User: What surface does this minibinder cover on its target, a DUF177 domain-containing protein from Tissierellia bacterium?

Target: MKKLISALQFQNSVEFDENYLLDLGGEGEDKAHIWGRLSREGQEYVLDYEGDALLSSTCDRCLEACQCSIHVDYCEQLDEETMEMGLEEIARQEFILQRPLQILCSQDCKGLCIHCGANLNKGACNCEAPVDPRLEKLLTLIKD

Starting binder: QSKRERKRRKKFEMLQKKMIKLVKNKMKTKVYRLQFVFTLRRLFRLAKLDPDMRKELAVFREKVEEMMRRN

Predicted complex (target, then binder):
């Protein structure tokens, strides 16, 4: 951030294109890319960027390893607190808030069979066989 | 400028929807807490210099607090 602000002494706008490894709430760090500009508008600084991150995770329905793509956009006048955070932390916070609440390997993930644990994306199972009525009752409670 | 204002308005509305989903989500993981804090902080920053957004945020905050009390 300080390097970009210093460049604004001689020009109204400075562009950036940065790659980071960020802790986005997973087990490790994930690749992130941001591009945009920092501008001086009178006495104020405006940060305007877009970014993409690729989060390594586990599908919430079928438990297979998967990746989740996160796109962000950001256009804000900076205050002192935000300027002191720096560009990397600003980006990390934006990617975290844009992280989906449920991570799926695909929109159409069929998940696991609740009776046998088979991955229904890889084919059908015989889970449509008769189910103990007492267990069926409990399974309806889990759906809620 | 007009484009910038439209981007900020769209973002403000998206974050309000995100906050509703977060409040309804009963998982209390570390990531959930970060998403909650960062979403709320972003909403306040967006509204800081926009009187209409500040009014909207005040009403929205009451809604969110009521939803949290019911849970």

Advisor: It covers acidic strands and a neighboring helix and loop bearing the target's hydrophobic Ile96, Leu97 and Leu101. All structures and binding changes here are computed predictions, unconfirmed by experiment.

User: Suppose the binder gets p.Leu15Phe + p.Lys30Tyr. Is that an upgrade for binding?

Advisor: No, a large predicted downgrade. In the starting binder, Leu15 rests against target Leu97, while Lys30 has no stable partner. The new design cannot be placed reliably on the target, so contacts cannot show which swap is responsible.

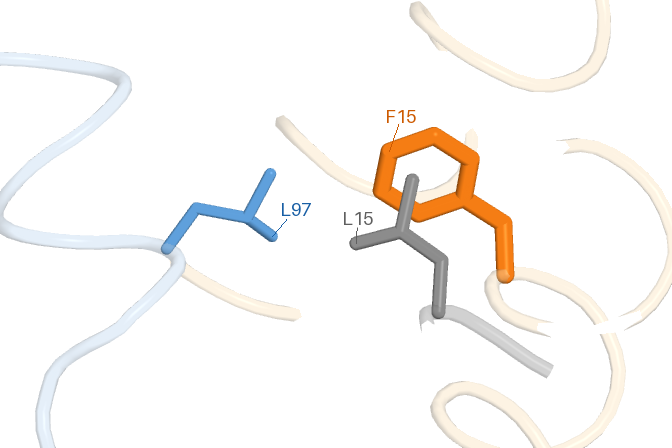
The p.Leu15Phe swap near target Leu97, with the old side chain gray, the new one orange and the target blue. Throughout, dashed lines are the polar contacts of just the one model drawn; a bond that most other predictions lack is treated as absent in the text.

User: With p.Lys7Val, does the binder become less sticky?

Advisor: Yes, it is predicted to be less sticky than the start, which remains the current lead. Valine cannot keep this first-helix position's salt bridge to target Asp48, and binder Lys11 loses its bridge to target Asp73. Whether those losses cause the decline is uncertain.

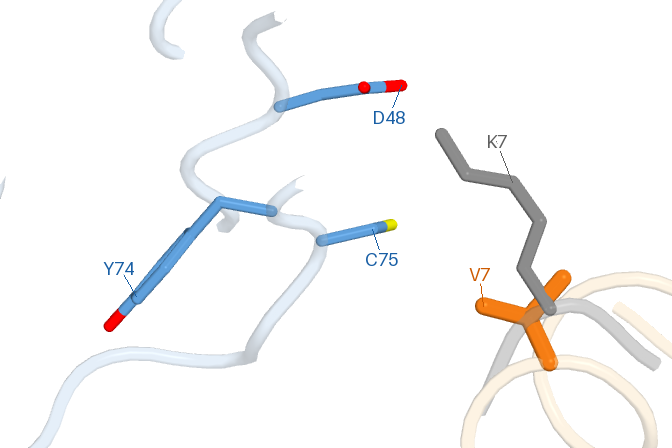
The p.Lys7Val swap with target Asp48, Tyr74 and Cys75.

User: Would you call p.Arg41Tyr a stronger or weaker binder?

Advisor: Neither; predicted binding is comparable. On the binder's second helix, arginine grazes target Gln93, whereas tyrosine hydrogen-bonds to target Glu81. The same two salt bridges disappear here, suggesting that neither is essential.

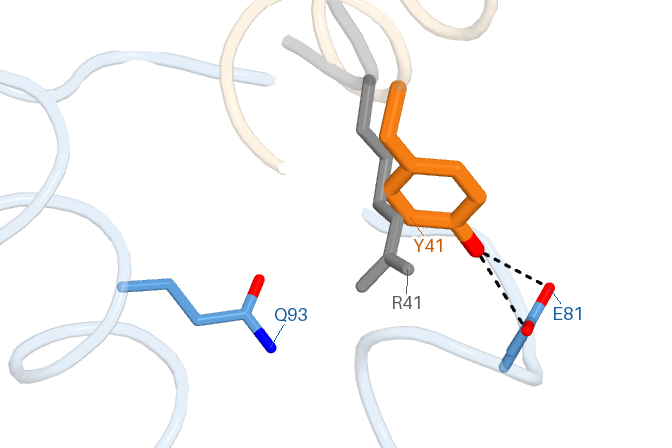
The p.Arg41Tyr swap with target Glu81 and Gln93.

User: How does p.Gln35Ile look for binding?

Advisor: Poor; modelled binding deteriorates. Gln35, on the binder's second helix, hydrogen-bonds to the backbone of target Ile96 and Arg99. Isoleucine lies against both but has no amide to make those bonds, which probably outweighs the contacts gained elsewhere.

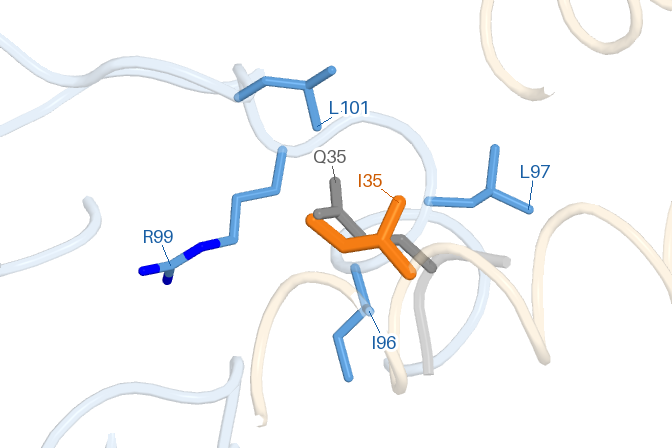
The p.Gln35Ile swap with target Ile96, Leu97, Arg99 and Leu101.

User: Is p.Phe38Leu likely to make the binder stickier?

Advisor: No, binding is expected to stay about the same. Binder Phe38 covers Gln93, Ile96 and Leu97 on the target helix. Leucine loses Leu97 but keeps the others, so a smaller hydrophobic side chain seems sufficient.

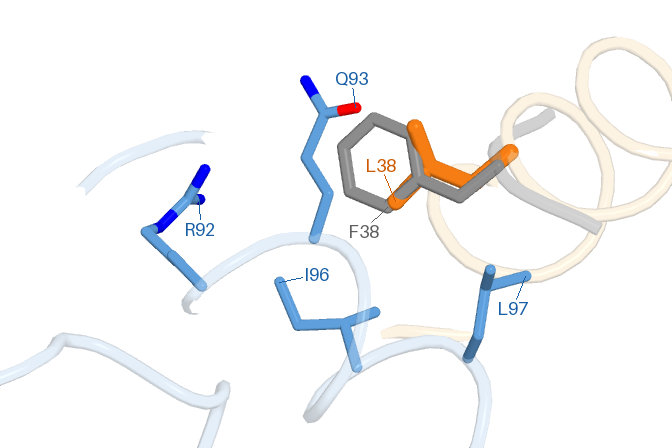
The p.Phe38Leu swap with target Arg92, Gln93, Ile96 and Leu97.

User: Tell me whether p.Gln35Phe gains or loses affinity.

Advisor: It loses a great deal of predicted affinity. The ring presses against target Ile96 and Leu97, but glutamine's backbone hydrogen bonds vanish, and binder Leu22 parts from target Leu101. As with isoleucine, hydrophobic contact appears a poor substitute for those bonds.

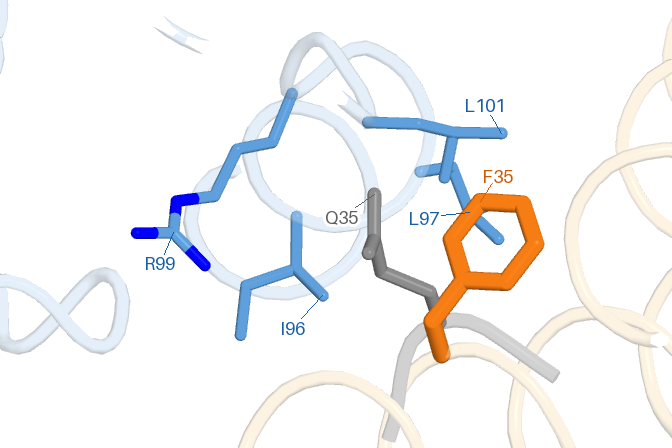
The p.Gln35Phe swap with target Ile96, Leu97, Arg99 and Leu101.

User: Suppose someone swaps in p.Asn25His. Is that an upgrade?

Advisor: No, more of a wash in the predictions. On the binder's first helix, histidine settles against target Leu101, which asparagine only brushes, while the bridges to target Asp48 and Asp73 drop out. The start is still the current lead.

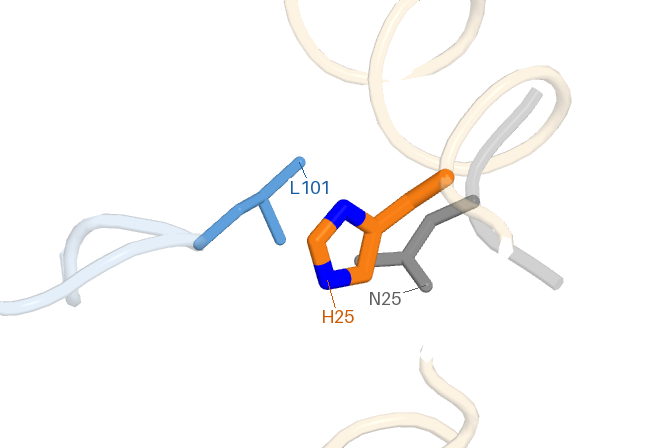
The p.Asn25His swap beside target Leu101.

User: Does the binder become less sticky with p.Tyr32Met?

Advisor: No, it is predicted to become stickier, and this design is now the current lead. Tyrosine has no lasting contact from this second-helix position, whereas methionine reaches target Leu101. Its flexible, nonpolar chain plausibly fits that leucine better. Elsewhere, binder Arg45 replaces binder Leu46 against target Glu76, and the bridge from binder Lys11 to target Asp73 is lost.

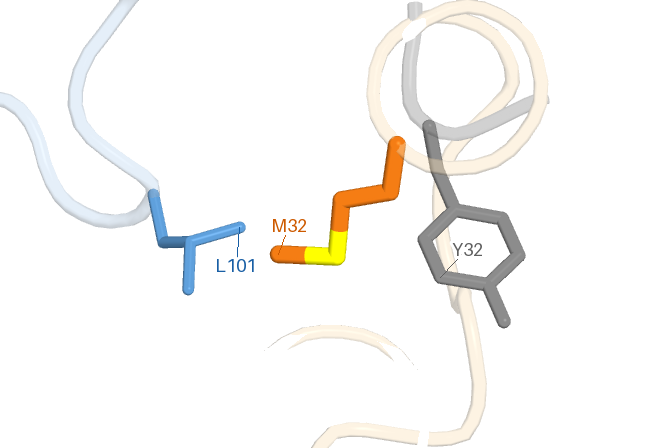
The p.Tyr32Met swap beside target Leu101.

User: If p.Leu15Met + p.Val31Pro is added, is the binder stronger or weaker?

Advisor: Weaker than the current lead, by prediction. Binder Met15 loses leucine's contact with target Leu97, and binder Lys11 gives up its bridge to target Glu94. Proline keeps valine's contacts with target Gly25 and Arg99, though it can strain a helix. Either swap could be responsible.

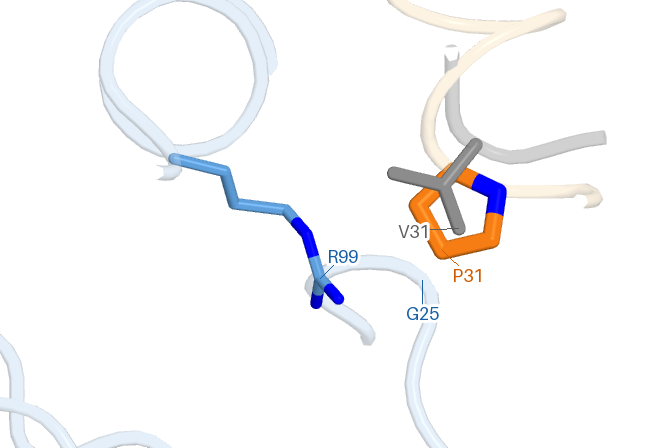
The p.Val31Pro swap with target Gly25 and Arg99.

User: How does p.Lys21Tyr + p.Phe38Asn look?

Advisor: Very poor; computed binding deteriorates sharply. In the current lead, Lys21 touches target Leu101 and Phe38 covers the target helix, but this design yields no dependable bound arrangement. Since leucine is tolerated at binder position 38, polar asparagine may remove needed hydrophobic contact, although the tyrosine could also contribute.

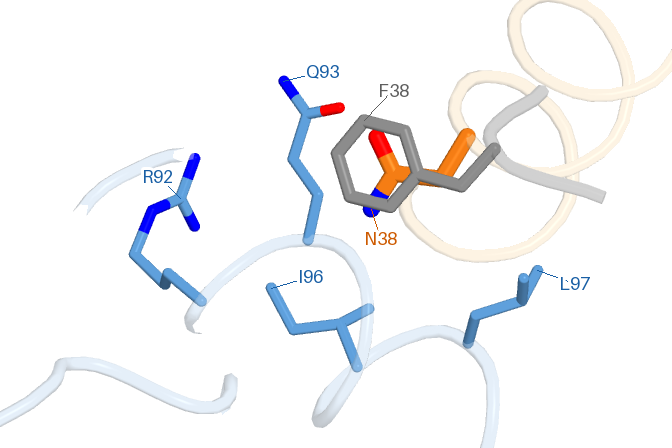
The p.Phe38Asn swap with target Arg92, Gln93, Ile96 and Leu97.

User: Is p.Leu49Tyr likely to make the binder stickier?

Advisor: Yes, it is expected to be stickier, and this swap joins Met32 in the current lead. Position 49 sits in a binder loop, where both leucine and tyrosine lean on target Gln77. The broader ring and its hydroxyl might suit this polar edge, but the unchanged contacts do not explain the gain.

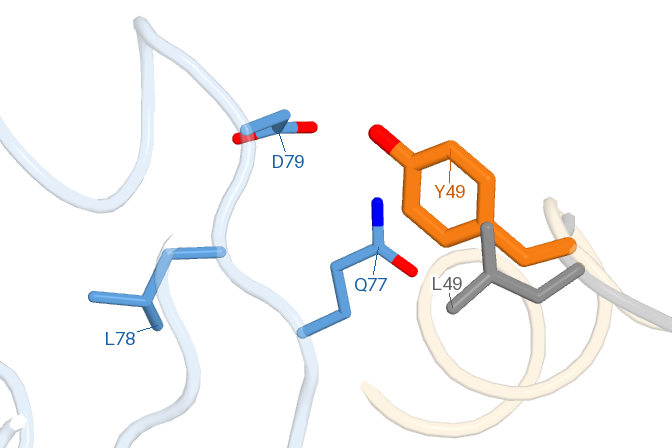
The p.Leu49Tyr swap with target Gln77, Leu78 and Asp79.

User: Tell me whether p.Met14Glu + p.Lys55Arg gains or loses affinity.

Advisor: Neither; predicted affinity is essentially unchanged. Binder Met14 only skims target Gln98, and glutamate finds no regular partner. Nor does either side chain at position 55, on the binder's third helix, so both sites seem peripheral.

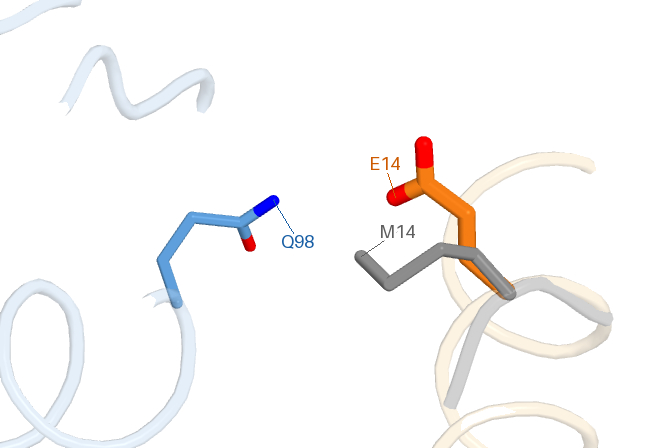
The p.Met14Glu swap beside target Gln98.

User: Suppose the current lead gets p.Lys18Arg + p.Lys21Glu. Is that an upgrade?

Advisor: No, the prediction is a wash, so neither swap is kept. Arginine preserves the hydrogen bonds from binder position 18 to the backbone of target Leu97 and Arg99, apparently serving as a similar donor. Binder Glu21 sits more snugly on target Leu101 than lysine does, without an overall benefit.

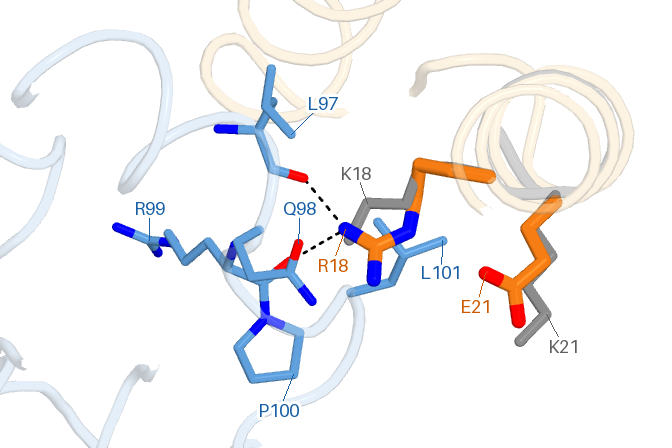
The p.Lys18Arg + p.Lys21Glu swaps with target Leu97 through Leu101.

User: With p.Leu34Phe + p.Arg41Glu, does the binder become less sticky?

Advisor: Yes, less sticky as modelled. Binder position 34 makes only glancing contact with target Ile96 either way, but binder Phe38 loses target Leu97. Glutamate retains arginine's faint contact with target Gln93 while losing target Glu81 and Met85. The new ring may disturb packing, or the acidic surface may repel glutamate; this design cannot separate the two.

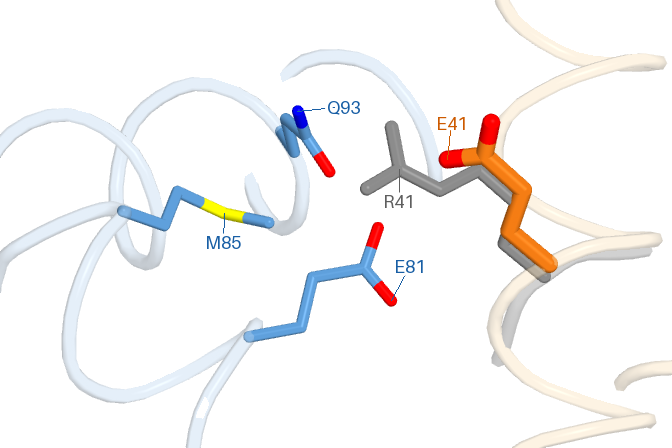
The p.Arg41Glu swap with target Glu81, Met85 and Gln93.

User: Would you call the result of p.Val31Met + p.Leu46Ser stronger or weaker?

Advisor: Stronger in the predictions, so both swaps enter the current lead. On the binder's second helix, methionine keeps valine's contact with target Arg99 but leaves target Gly25. Serine trades leucine's light touch on target Cys75 for a hydrogen bond to target Glu76.

The surroundings also rearrange. Binder Arg8 takes over the salt bridge to target Glu76 from binder Arg45 and bonds to the backbone of target Cys75. A small polar residue may suit this acidic strand, but neither swap can be credited alone.

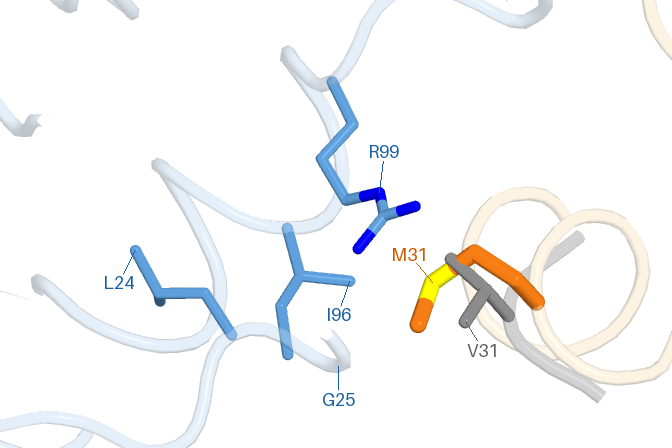
The p.Val31Met swap with target Leu24, Gly25, Ile96 and Arg99.

User: How does p.Lys18Tyr look for binding?

Advisor: Poor; predicted binding deteriorates. Tyrosine keeps lysine's backbone bonds to target Leu97 and Arg99 and its contact with target Leu101. It also settles onto target Leu97 while binder Leu15 loses its hold there, so the ring may displace a useful neighbor.

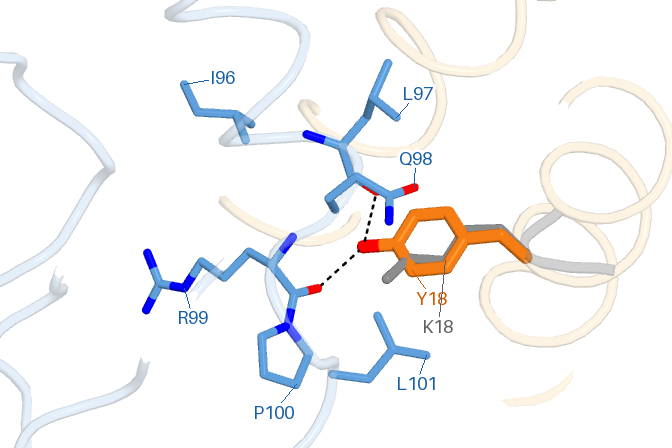
The p.Lys18Tyr swap with target Ile96 through Leu101.

User: Which design is best overall?

Advisor: The one carrying p.Val31Met + p.Tyr32Met + p.Leu46Ser + p.Leu49Tyr, which is predicted to bind far better than the start and has a confidently modelled interface.

Its sequence: QSKRERKRRKKFEMLQKKMIKLVKNKMKTKMMRLQFVFTLRRLFRSAKYDPDMRKELAVFREKVEEMMRRN

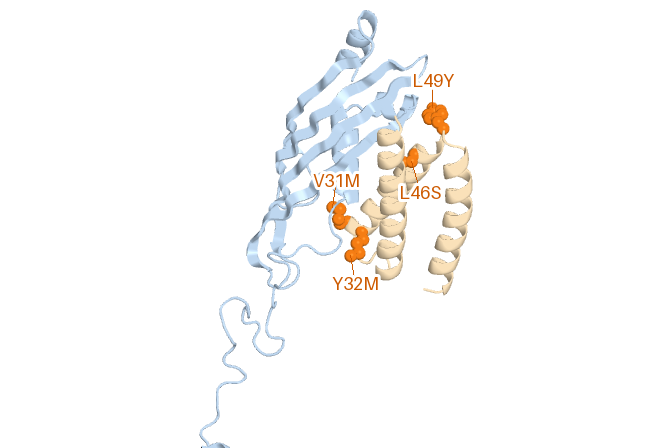
The whole final complex, with the target pale blue, the binder pale orange and side chains that differ from the start as orange spheres.

User: What does this target want from a binder?

Advisor: The predictions favor hydrophobic cover for its helix and loop: binder Leu15 on target Leu97, phenylalanine or leucine at binder position 38 on target Ile96, and binder Leu22 and Met32 on target Leu101. Within that patch, they favor hydrogen bonds to the target backbone, from glutamine at binder position 35 and lysine or arginine at 18.

Along the acidic surface, they favor charged and polar partners. In the best design, binder Arg8, Arg42 and Ser46 meet target Glu76, binder Lys11 and Arg42 bridge to target Glu94, and binder Tyr49 lies on target Gln77 and Asp79. The benefit of binder Ser46 is seen only together with Met31.

The predictions argue against hydrophobic replacements for binder Gln35, tyrosine at 18 and valine at 7. Less certainly, because these swaps come in pairs, they discourage replacing binder Leu15 or introducing Pro31, Phe34, Asn38 or Glu41.